# A two-helix minibinder against an Aeromonas peptidoglycan-binding protein

Start with a phenylalanine. It follows a proline in a helix of our target, a peptidoglycan-binding protein from Aeromonas enteropelogenes, and belongs to a nonpolar patch bordered by arginines and other polar residues. Facing it is a 63-residue minibinder. All the structures and outcomes we will see are computed, and none has been measured.

The target sequence: MKTCNRCPAVSSGAGRLSIKALRSRMGAMLFDGPMNREQSNCVGGVILAASIARQEGADVPLSHISYVLATIYHETARTMRPIEEYGKGKGRPYGEPDPETGQAYYGRGYVQLTWRENYARASRECWDRNLAKGETNFELSPELMLTPFYAAQAALIGMSQGWFTGKSLGDYDIQGGGYDYVGARHIINGSDRDEMIAGIARTIEQALRLATGQGIQRPTLSVGSRGGDVVELQMALGLPHDGVFGSQTKNALAEFQKANGLANDGVCGKNTWAVIDSEVYGL

The starting binder: EFFKKKKLEDLIELIKEIIEDRLDDDDDDDDDDVIEFFEPIIEFVLFKIKNNGIKDDDDDDED

Structure prediction before any mutation:
Amino acid sequence: MKTCNRCPAVSSGAGRLSIKALRSRMGAMLFDGPMNREQSNCVGGVILAASIARQEGADVPLSHISYVLATIYHETARTMRPIEEYGKGKGRPYGEPDPETGQAYYGRGYVQLTWRENYARASRECWDRNLAKGETNFELSPELMLTPFYAAQAALIGMSQGWFTGKSLGDYDIQGGGYDYVGARHIINGSDRDEMIAGIARTIEQALRLATGQGIQRPTLSVGSRGGDVVELQMALGLPHDGVFGSQTKNALAEFQKANGLANDGVCGKNTWAVIDSEVYGL
Amino acid sequence: EFFKKKKLEDLIELIKEIIEDRLDDDDDDDDDDVIEFFEPIIEFVLFKIKNNGIKDDDDDDED
Repeated sequence: MKTCNRCPAVSSGAGRLSIKALRSRMGAMLFDGPMNREQSNCVGGVILAASIARQEGADVPLSHISYVLATIYHETARTMRPIEEYGKGKGRPYGEPDPETGQAYYGRGYVQLTWRENYARASRECWDRNLAKGETNFELSPELMLTPFYAAQAALIGMSQGWFTGKSLGDYDIQGGGYDYVGARHIINGSDRDEMIAGIARTIEQALRLATGQGIQRPTLSVGSRGGDVVELQMALGLPHDGVFGSQTKNALAEFQKANGLANDGVCGKNTWAVIDSEVYGL
Repeated sequence: EFFKKKKLEDLIELIKEIIEDRLDDDDDDDDDDVIEFFEPIIEFVLFKIKNNGIKDDDDDDED
């Protein structure tokens, strides 16, 4: 319903995105509860980076966004903070102060941007996209890559352009639809943890589909159910979110169902999830 | 010009959603984190508003 007569439908990414739905689902499935500030900054930063890129004409499907976030989740040890490389490049060629700038170009940000050339590249990309003025220069002030906004831009653009290994997000698009999440590990590294990161990316893609109004399949939940879907339900009901569907969850769900004109059987099925999406997430 | 205005409105709405998501932040020592996150976003928004419908290479800052 968010289509304008002169714009493509939601497929262009111009439709609304519910940040609350995205954070709630990601929080429940990946963090066993609400996301903290740093995690929220990262998600917001990457979503913003993707939206800006799309408005400049880039093809940024949900699979690319999902994989960037999954990569950051792994590379930051789930903190999703822009971080400095431990040891600050000591003993590494990229860690030697550059004789022209006096700066060392060790790993910083969401995906550990290294080497003077990449810091210069990040500066040029931000200038070319009007994301920063010319005096914002990561080559001269590499610590700015610890800024969530810039770190998110560098992560998305760098992975889209193959800065790290020569492989790009677009290289893993599957002809006919879908995305090779397992193969995409080569964008940043070899194949270590490729299946695990792929699973995280698929979870994030589900959250993004929910948040963009595309809907997702969720299981029916009842007393005895356990796991991330229960955490999401409990968060939506304002309950303690231990991921175990007990009598407190059943009773709160029945009250929610009654208040919303549903059968108040304390069983969270398809109709109850649809009401949660509309009433709690605004979808 | 309609597409430029519509694109800007969509982007501002997304930024509004992100900001509203962070408005629950209380007064504590993470003010630096809030400034660090929001300051470049605000600068970007102000730049886009200033240049809406104007050529980008005309950066005449006369005021």

That phenylalanine is the target's Phe149, and the binder's second helix lies against it. The first helix runs past the target's Ile19, Leu48 and Ile52. Mutations are always in the binder, and we compare each mutant with the reference, the best design so far.

## The two helices and the nonpolar patch

We begin with K7Y and D21Y together, and the mutant comes out behind in the prediction. In the reference, binder Lys7 has a backbone hydrogen bond with target Gln55, while binder Asp21 rests on target Ile19 and forms a salt bridge with Arg23. Tyrosine cannot supply that charge pair. But the mutant has no reliable placement, and we cannot divide the blame between the mutations.

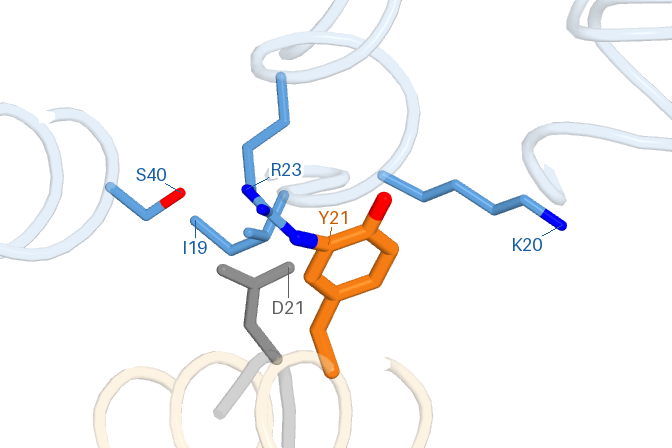
D21Y beside target Ile19, Lys20, Arg23 and Ser40, with the old side chain gray, the new one orange and the target's residues blue. These views use one predicted model apiece and draw its polar contacts as dashes; the description keeps to bonds found in a majority of the models.

With F37N, the modelled interface deteriorates. Phe37, on the binder's second helix, lies against target Asn41 and Pro148; with asparagine there, the binder's position becomes uncertain. A small amide is probably a poor substitute for an aromatic face against a proline ring.

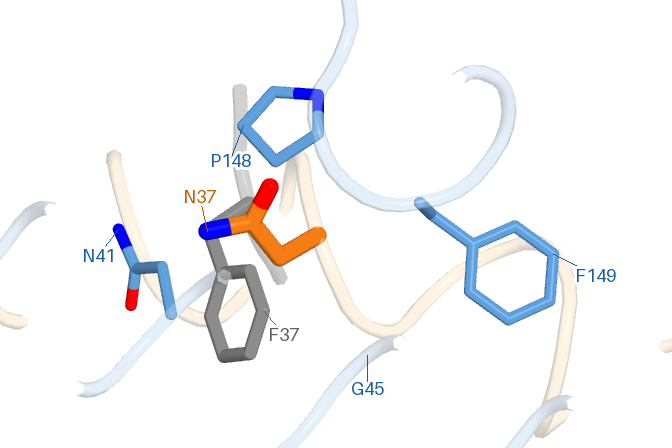
F37N with target Asn41, Gly45, Pro148 and Phe149.

One helical turn along, I41T leaves the prediction about level, so we keep the reference. Binder Ile41 presses on target Leu48 and Phe149, whereas threonine only grazes them and Ile52. Binder Ile18 and Phe38 now reach target Leu48, which may compensate.

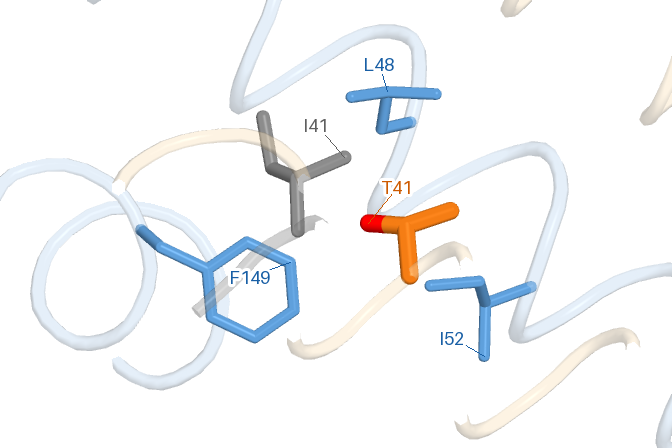
I41T with target Leu48, Ile52 and Phe149.

The pair I18S and D56H is far inferior by the score. Binder Ile18, in the first helix, covers target Ile19 and Gly44, while binder Asp56 sits in a loop with no lasting contact. The mutant has no dependable pose. I suspect the loss of nonpolar bulk at 18, although the pair does not isolate it.

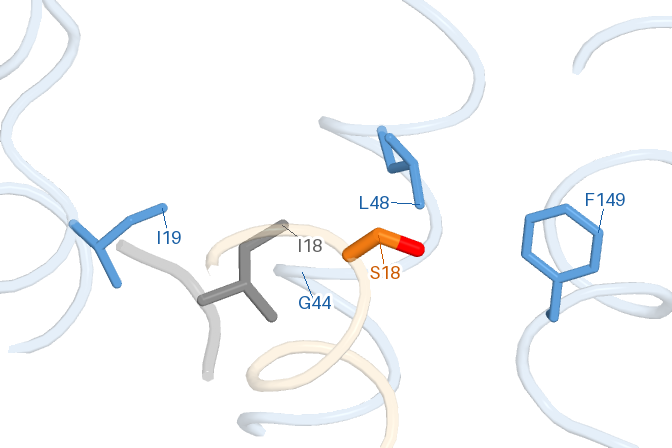
I18S, laid onto the earlier design's pose, with target Ile19, Gly44, Leu48 and Phe149.

## The arginine edge and the second helix

Now take D21Y with R22D. This mutant comes out ahead in the prediction and becomes the reference. Binder residue 21 gives up its salt bridge to target Arg23; as tyrosine, it lies against target Arg37 and Ser40 and hydrogen-bonds to Asn41. Binder Arg22 had bonded to that same asparagine, but it also held a positive charge beside target Arg37. Asp22 makes no steady contact here. Relieving the repulsion while keeping a bond to Asn41 is a plausible explanation. Notice that D21Y also appeared in our first mutant: its partner mutation matters.

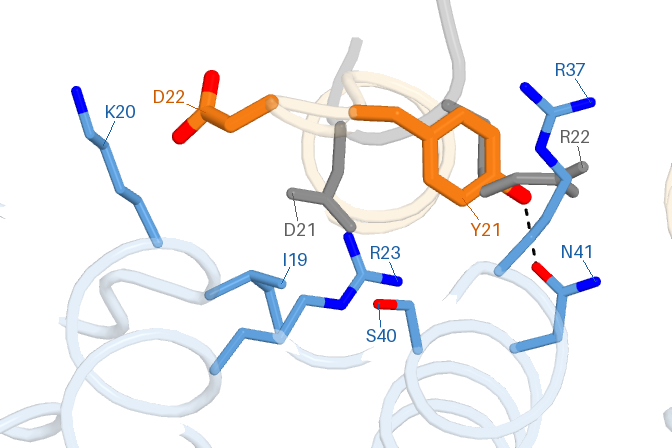
D21Y and R22D with target Ile19, Lys20, Arg23, Arg37, Ser40 and Asn41.

Combining L23T with F37T makes the modelled interface deteriorate sharply. Binder Leu23 has no regular partner on the target, whereas binder Phe37 covers target Asn41, Gly45 and Pro148. Once more, a small polar residue at 37 comes with an unresolved pose. That agrees with F37N, though L23T may contribute.

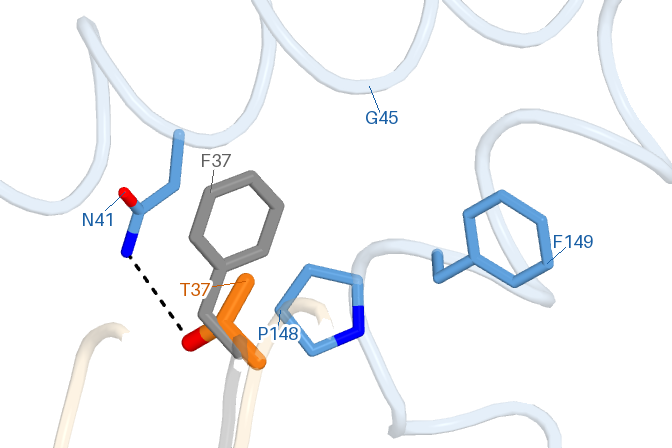
F37T with target Asn41, Gly45, Pro148 and Phe149.

F47T, on its own, falls far behind in the prediction. Binder Phe47 leans on Asn130 in a target loop, and the threonine mutant cannot be placed with confidence. So modest a contact hardly explains so large an effect. Perhaps the ring also supports the binder's own fold.

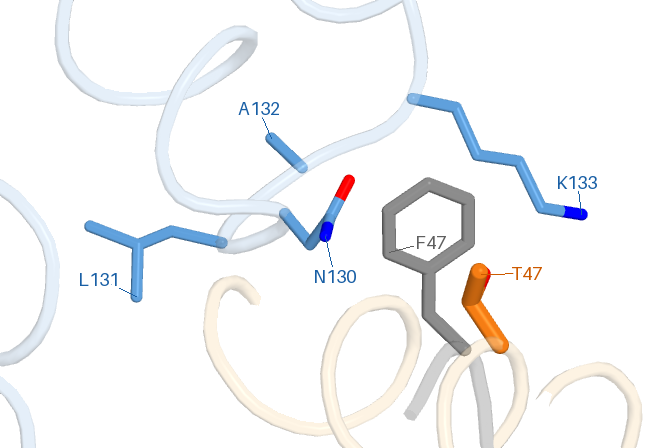
F47T, laid onto the earlier design's pose, with target Asn130, Leu131, Ala132 and Lys133.

## The central groove and its rim

With I18F and F44Y, the modelled interface improves, and we carry both forward. Binder Phe18 keeps the isoleucine's contacts with target Ile19 and Gly44 and extends to Leu17, Ile47 and Leu48, though a backbone hydrogen bond to Arg23 goes. Glycine has no side chain, so it plausibly leaves room for the ring.

Binder Tyr44 stays on target Ile52 and Leu131, trades Phe149 for Arg129, and adds a hydrogen bond to Glu56, as suits a ring with a polar tip. The pose also shifts, bringing binder Phe2 onto target Gly15, Leu17 and Ile47. Neither mutation can claim the gain alone.

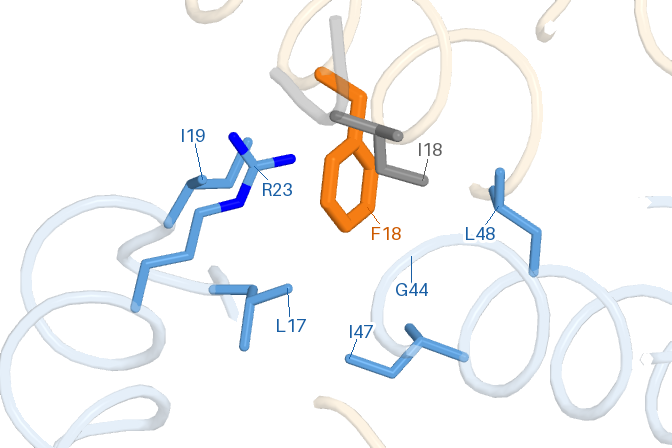
I18F with target Leu17, Ile19, Arg23, Gly44, Ile47 and Leu48.

Next come K7Y and D10A, and the result is much inferior by the score. Binder Lys7 has its backbone hydrogen bond with target Gln55; binder Asp10, in the first helix, has no persistent contact. No trustworthy pose emerges, and the old contacts do little to say why.

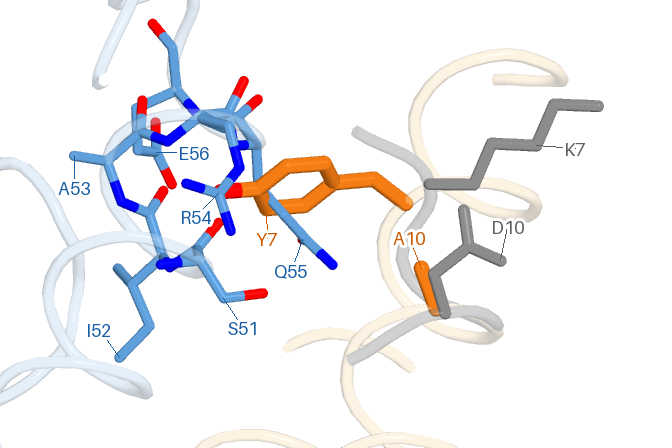
K7Y and D10A, laid onto the earlier design's pose, with target Ser51, Ile52, Ala53, Arg54, Gln55 and Glu56.

E13D makes essentially no difference to the prediction, and the reference stands. Binder Glu13 only brushes target Arg16, and the shorter aspartate loses even that. There seems to be little at stake here.

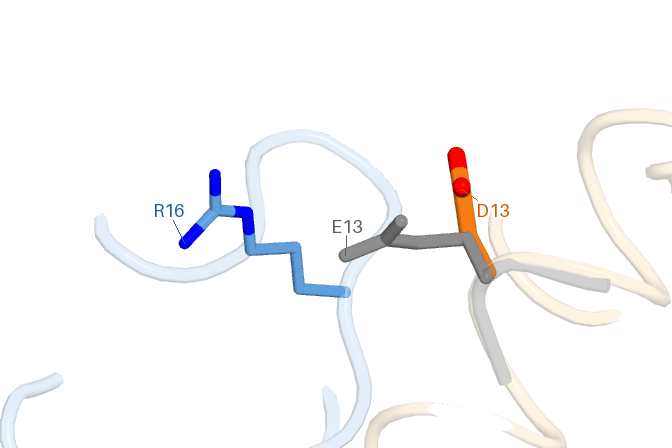
E13D with target Arg16.

I15L is superior by the score and gives us a new reference. Binder Ile15 by now scarcely reaches target Leu48, while leucine settles against it. Leucine branches farther from the backbone and generally suits a helix better, and either property could help. Elsewhere, binder Leu11 meets target Ile52, and binder Tyr44 gains a hydrogen bond to target Gln55.

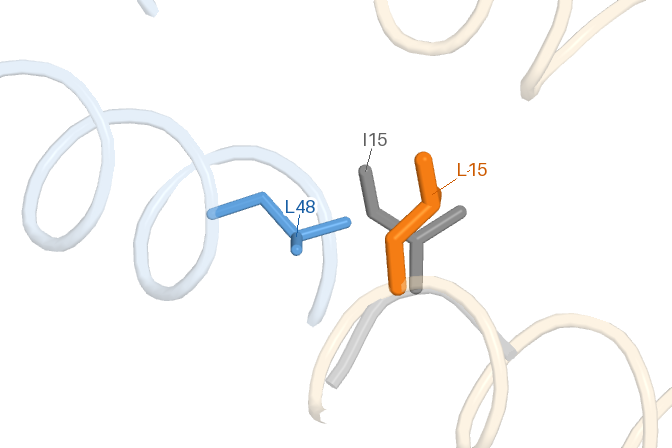
I15L with target Leu48.

L8F together with E17Y comes out far behind in the prediction. Binder residue 8 touches target Gln55 both before and after. Binder Glu17 only skims target Leu17 and Ile19, whereas Tyr17 lies on Ile19, Ser40 and Gly44, with hydrogen bonds involving Arg23 and Ser40. But the pose moves, and binder Phe3 leaves target Leu62, Leu208 and Thr212. The local gains apparently fail to pay for that loss.

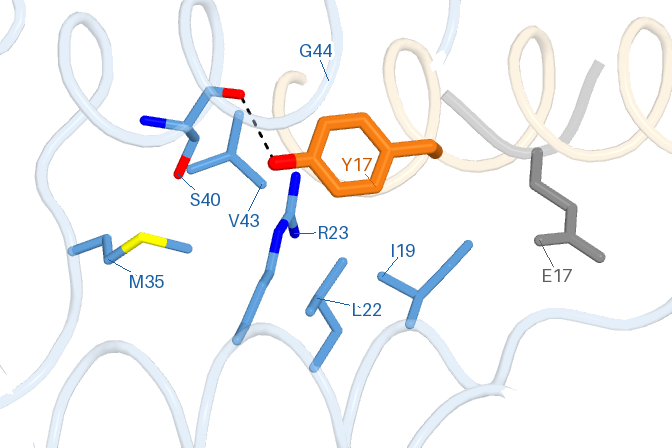
E17Y with target Ile19, Leu22, Arg23, Met35, Ser40, Val43 and Gly44, the old binder laid onto the new pose.

For V34I with I41T, the score is about unchanged, so neither is kept. Binder Val34 rests on target Arg37, which isoleucine barely reaches. Binder Thr41 again loosens the contact with target Leu48 and Phe149, while binder Lys6 finds the target backbone at Gly57 and Ala58. Position 41 has now tolerated threonine in two backgrounds.

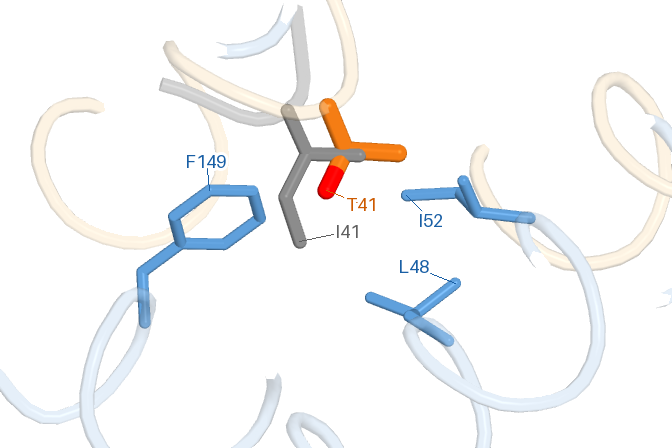
I41T with target Leu48, Ile52 and Phe149.

## The binder's N-terminal loop

When F3L is paired with F18M, the modelled interface deteriorates. Binder Phe3 nestles among target Leu62, Ile65, Leu208 and Thr212, but leucine finds no steady hold. Binder Met18 retains most of the ring's contacts, losing target Leu17. The pose shifts, and binder Phe2 leaves target Gly15, Leu17 and Thr212. The loop's release looks the likelier cause, but either mutation could set it off.

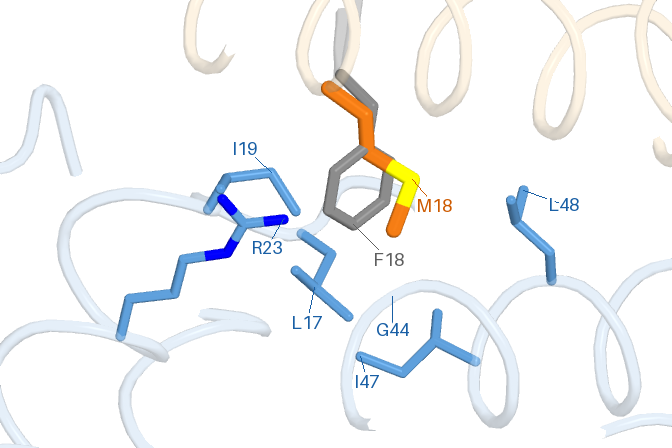
F18M with target Leu17, Ile19, Arg23, Gly44, Ile47 and Leu48.

F3R with K6R is inferior by the score. Binder Arg3 does not take up the phenylalanine's site, understandably for a charged group facing mostly nonpolar residues. Binder Lys6 had rested on target Arg54, while Arg6 merely grazes target Gly13. Again the pose changes and binder Phe2 loses its contacts.

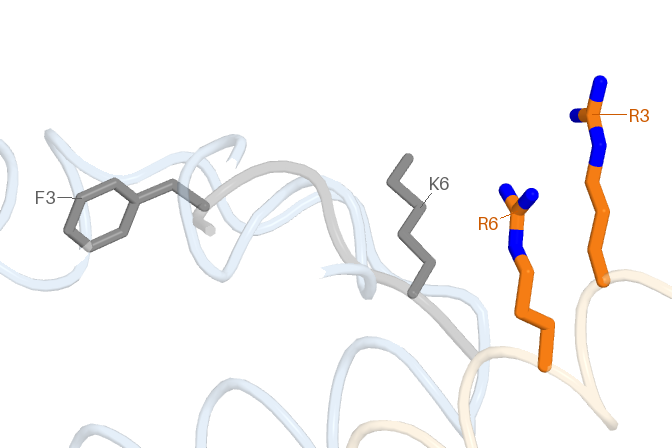
F3R and K6R, the old binder laid onto the new pose, with no target residue near enough to draw.

K7Y alone comes out behind in the prediction. Binder Lys7 now hardly touches target Gln55, and tyrosine does find a partner in target Arg54. Yet the binder moves, and its Phe2 again lets go of target Gly15, Leu17 and Thr212. The ring may disturb how the loop sits. Every mutant containing K7Y has scored below its reference.

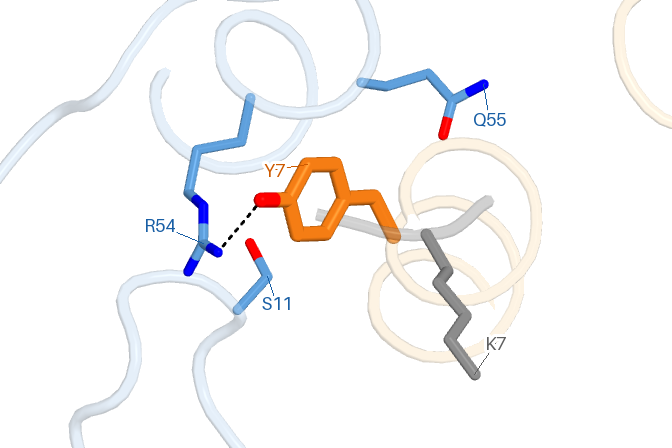
K7Y with target Ser11, Arg54 and Gln55.

## The interface as a whole

The best design carries I15L, I18F, D21Y, R22D and F44Y. It comes out far ahead of the start in the prediction, with a confidently modelled interface.

Its sequence: EFFKKKKLEDLIELLKEFIEYDLDDDDDDDDDDVIEFFEPIIEYVLFKIKNNGIKDDDDDDED

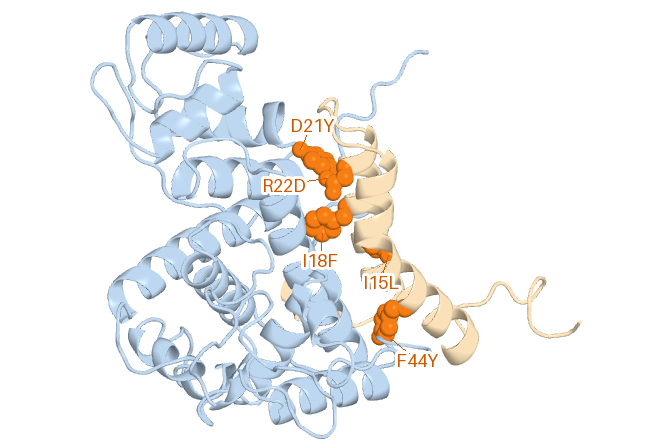
The whole final complex, with the target pale blue, the binder pale orange and the side chains that differ from the start as orange spheres.

So what does this target want? The predictions favor nonpolar coverage of the helix bearing its Gly44, Ile47, Leu48 and Ile52, with leucine at binder position 15 and a large hydrophobic residue at 18, here phenylalanine. On the binder's second helix, they favor phenylalanine at 37, against target Pro148, and at 47, against target Asn130. Tyrosine fits at 44, where it reaches target Gln55 and Glu56. The binder's loop residues Phe2 and Phe3 appear to add an anchor around target Leu17, Leu62 and Leu208.

At the positively charged edge, the predictions favor tyrosine at binder position 21 paired with aspartate at 22. In the final model, Tyr21 lies on target Ile19 and Lys20, and Asp22 forms a salt bridge with target Arg23. Binder positions 13, 34 and 41 tolerate the modest changes tried.

The predictions argue against small polar residues at binder positions 37 and 47, and probably 18, against tyrosine at 7, and perhaps against a positive charge beside target Arg37. They also disfavor changes that gain a local contact while dislodging the binder's N-terminal phenylalanines.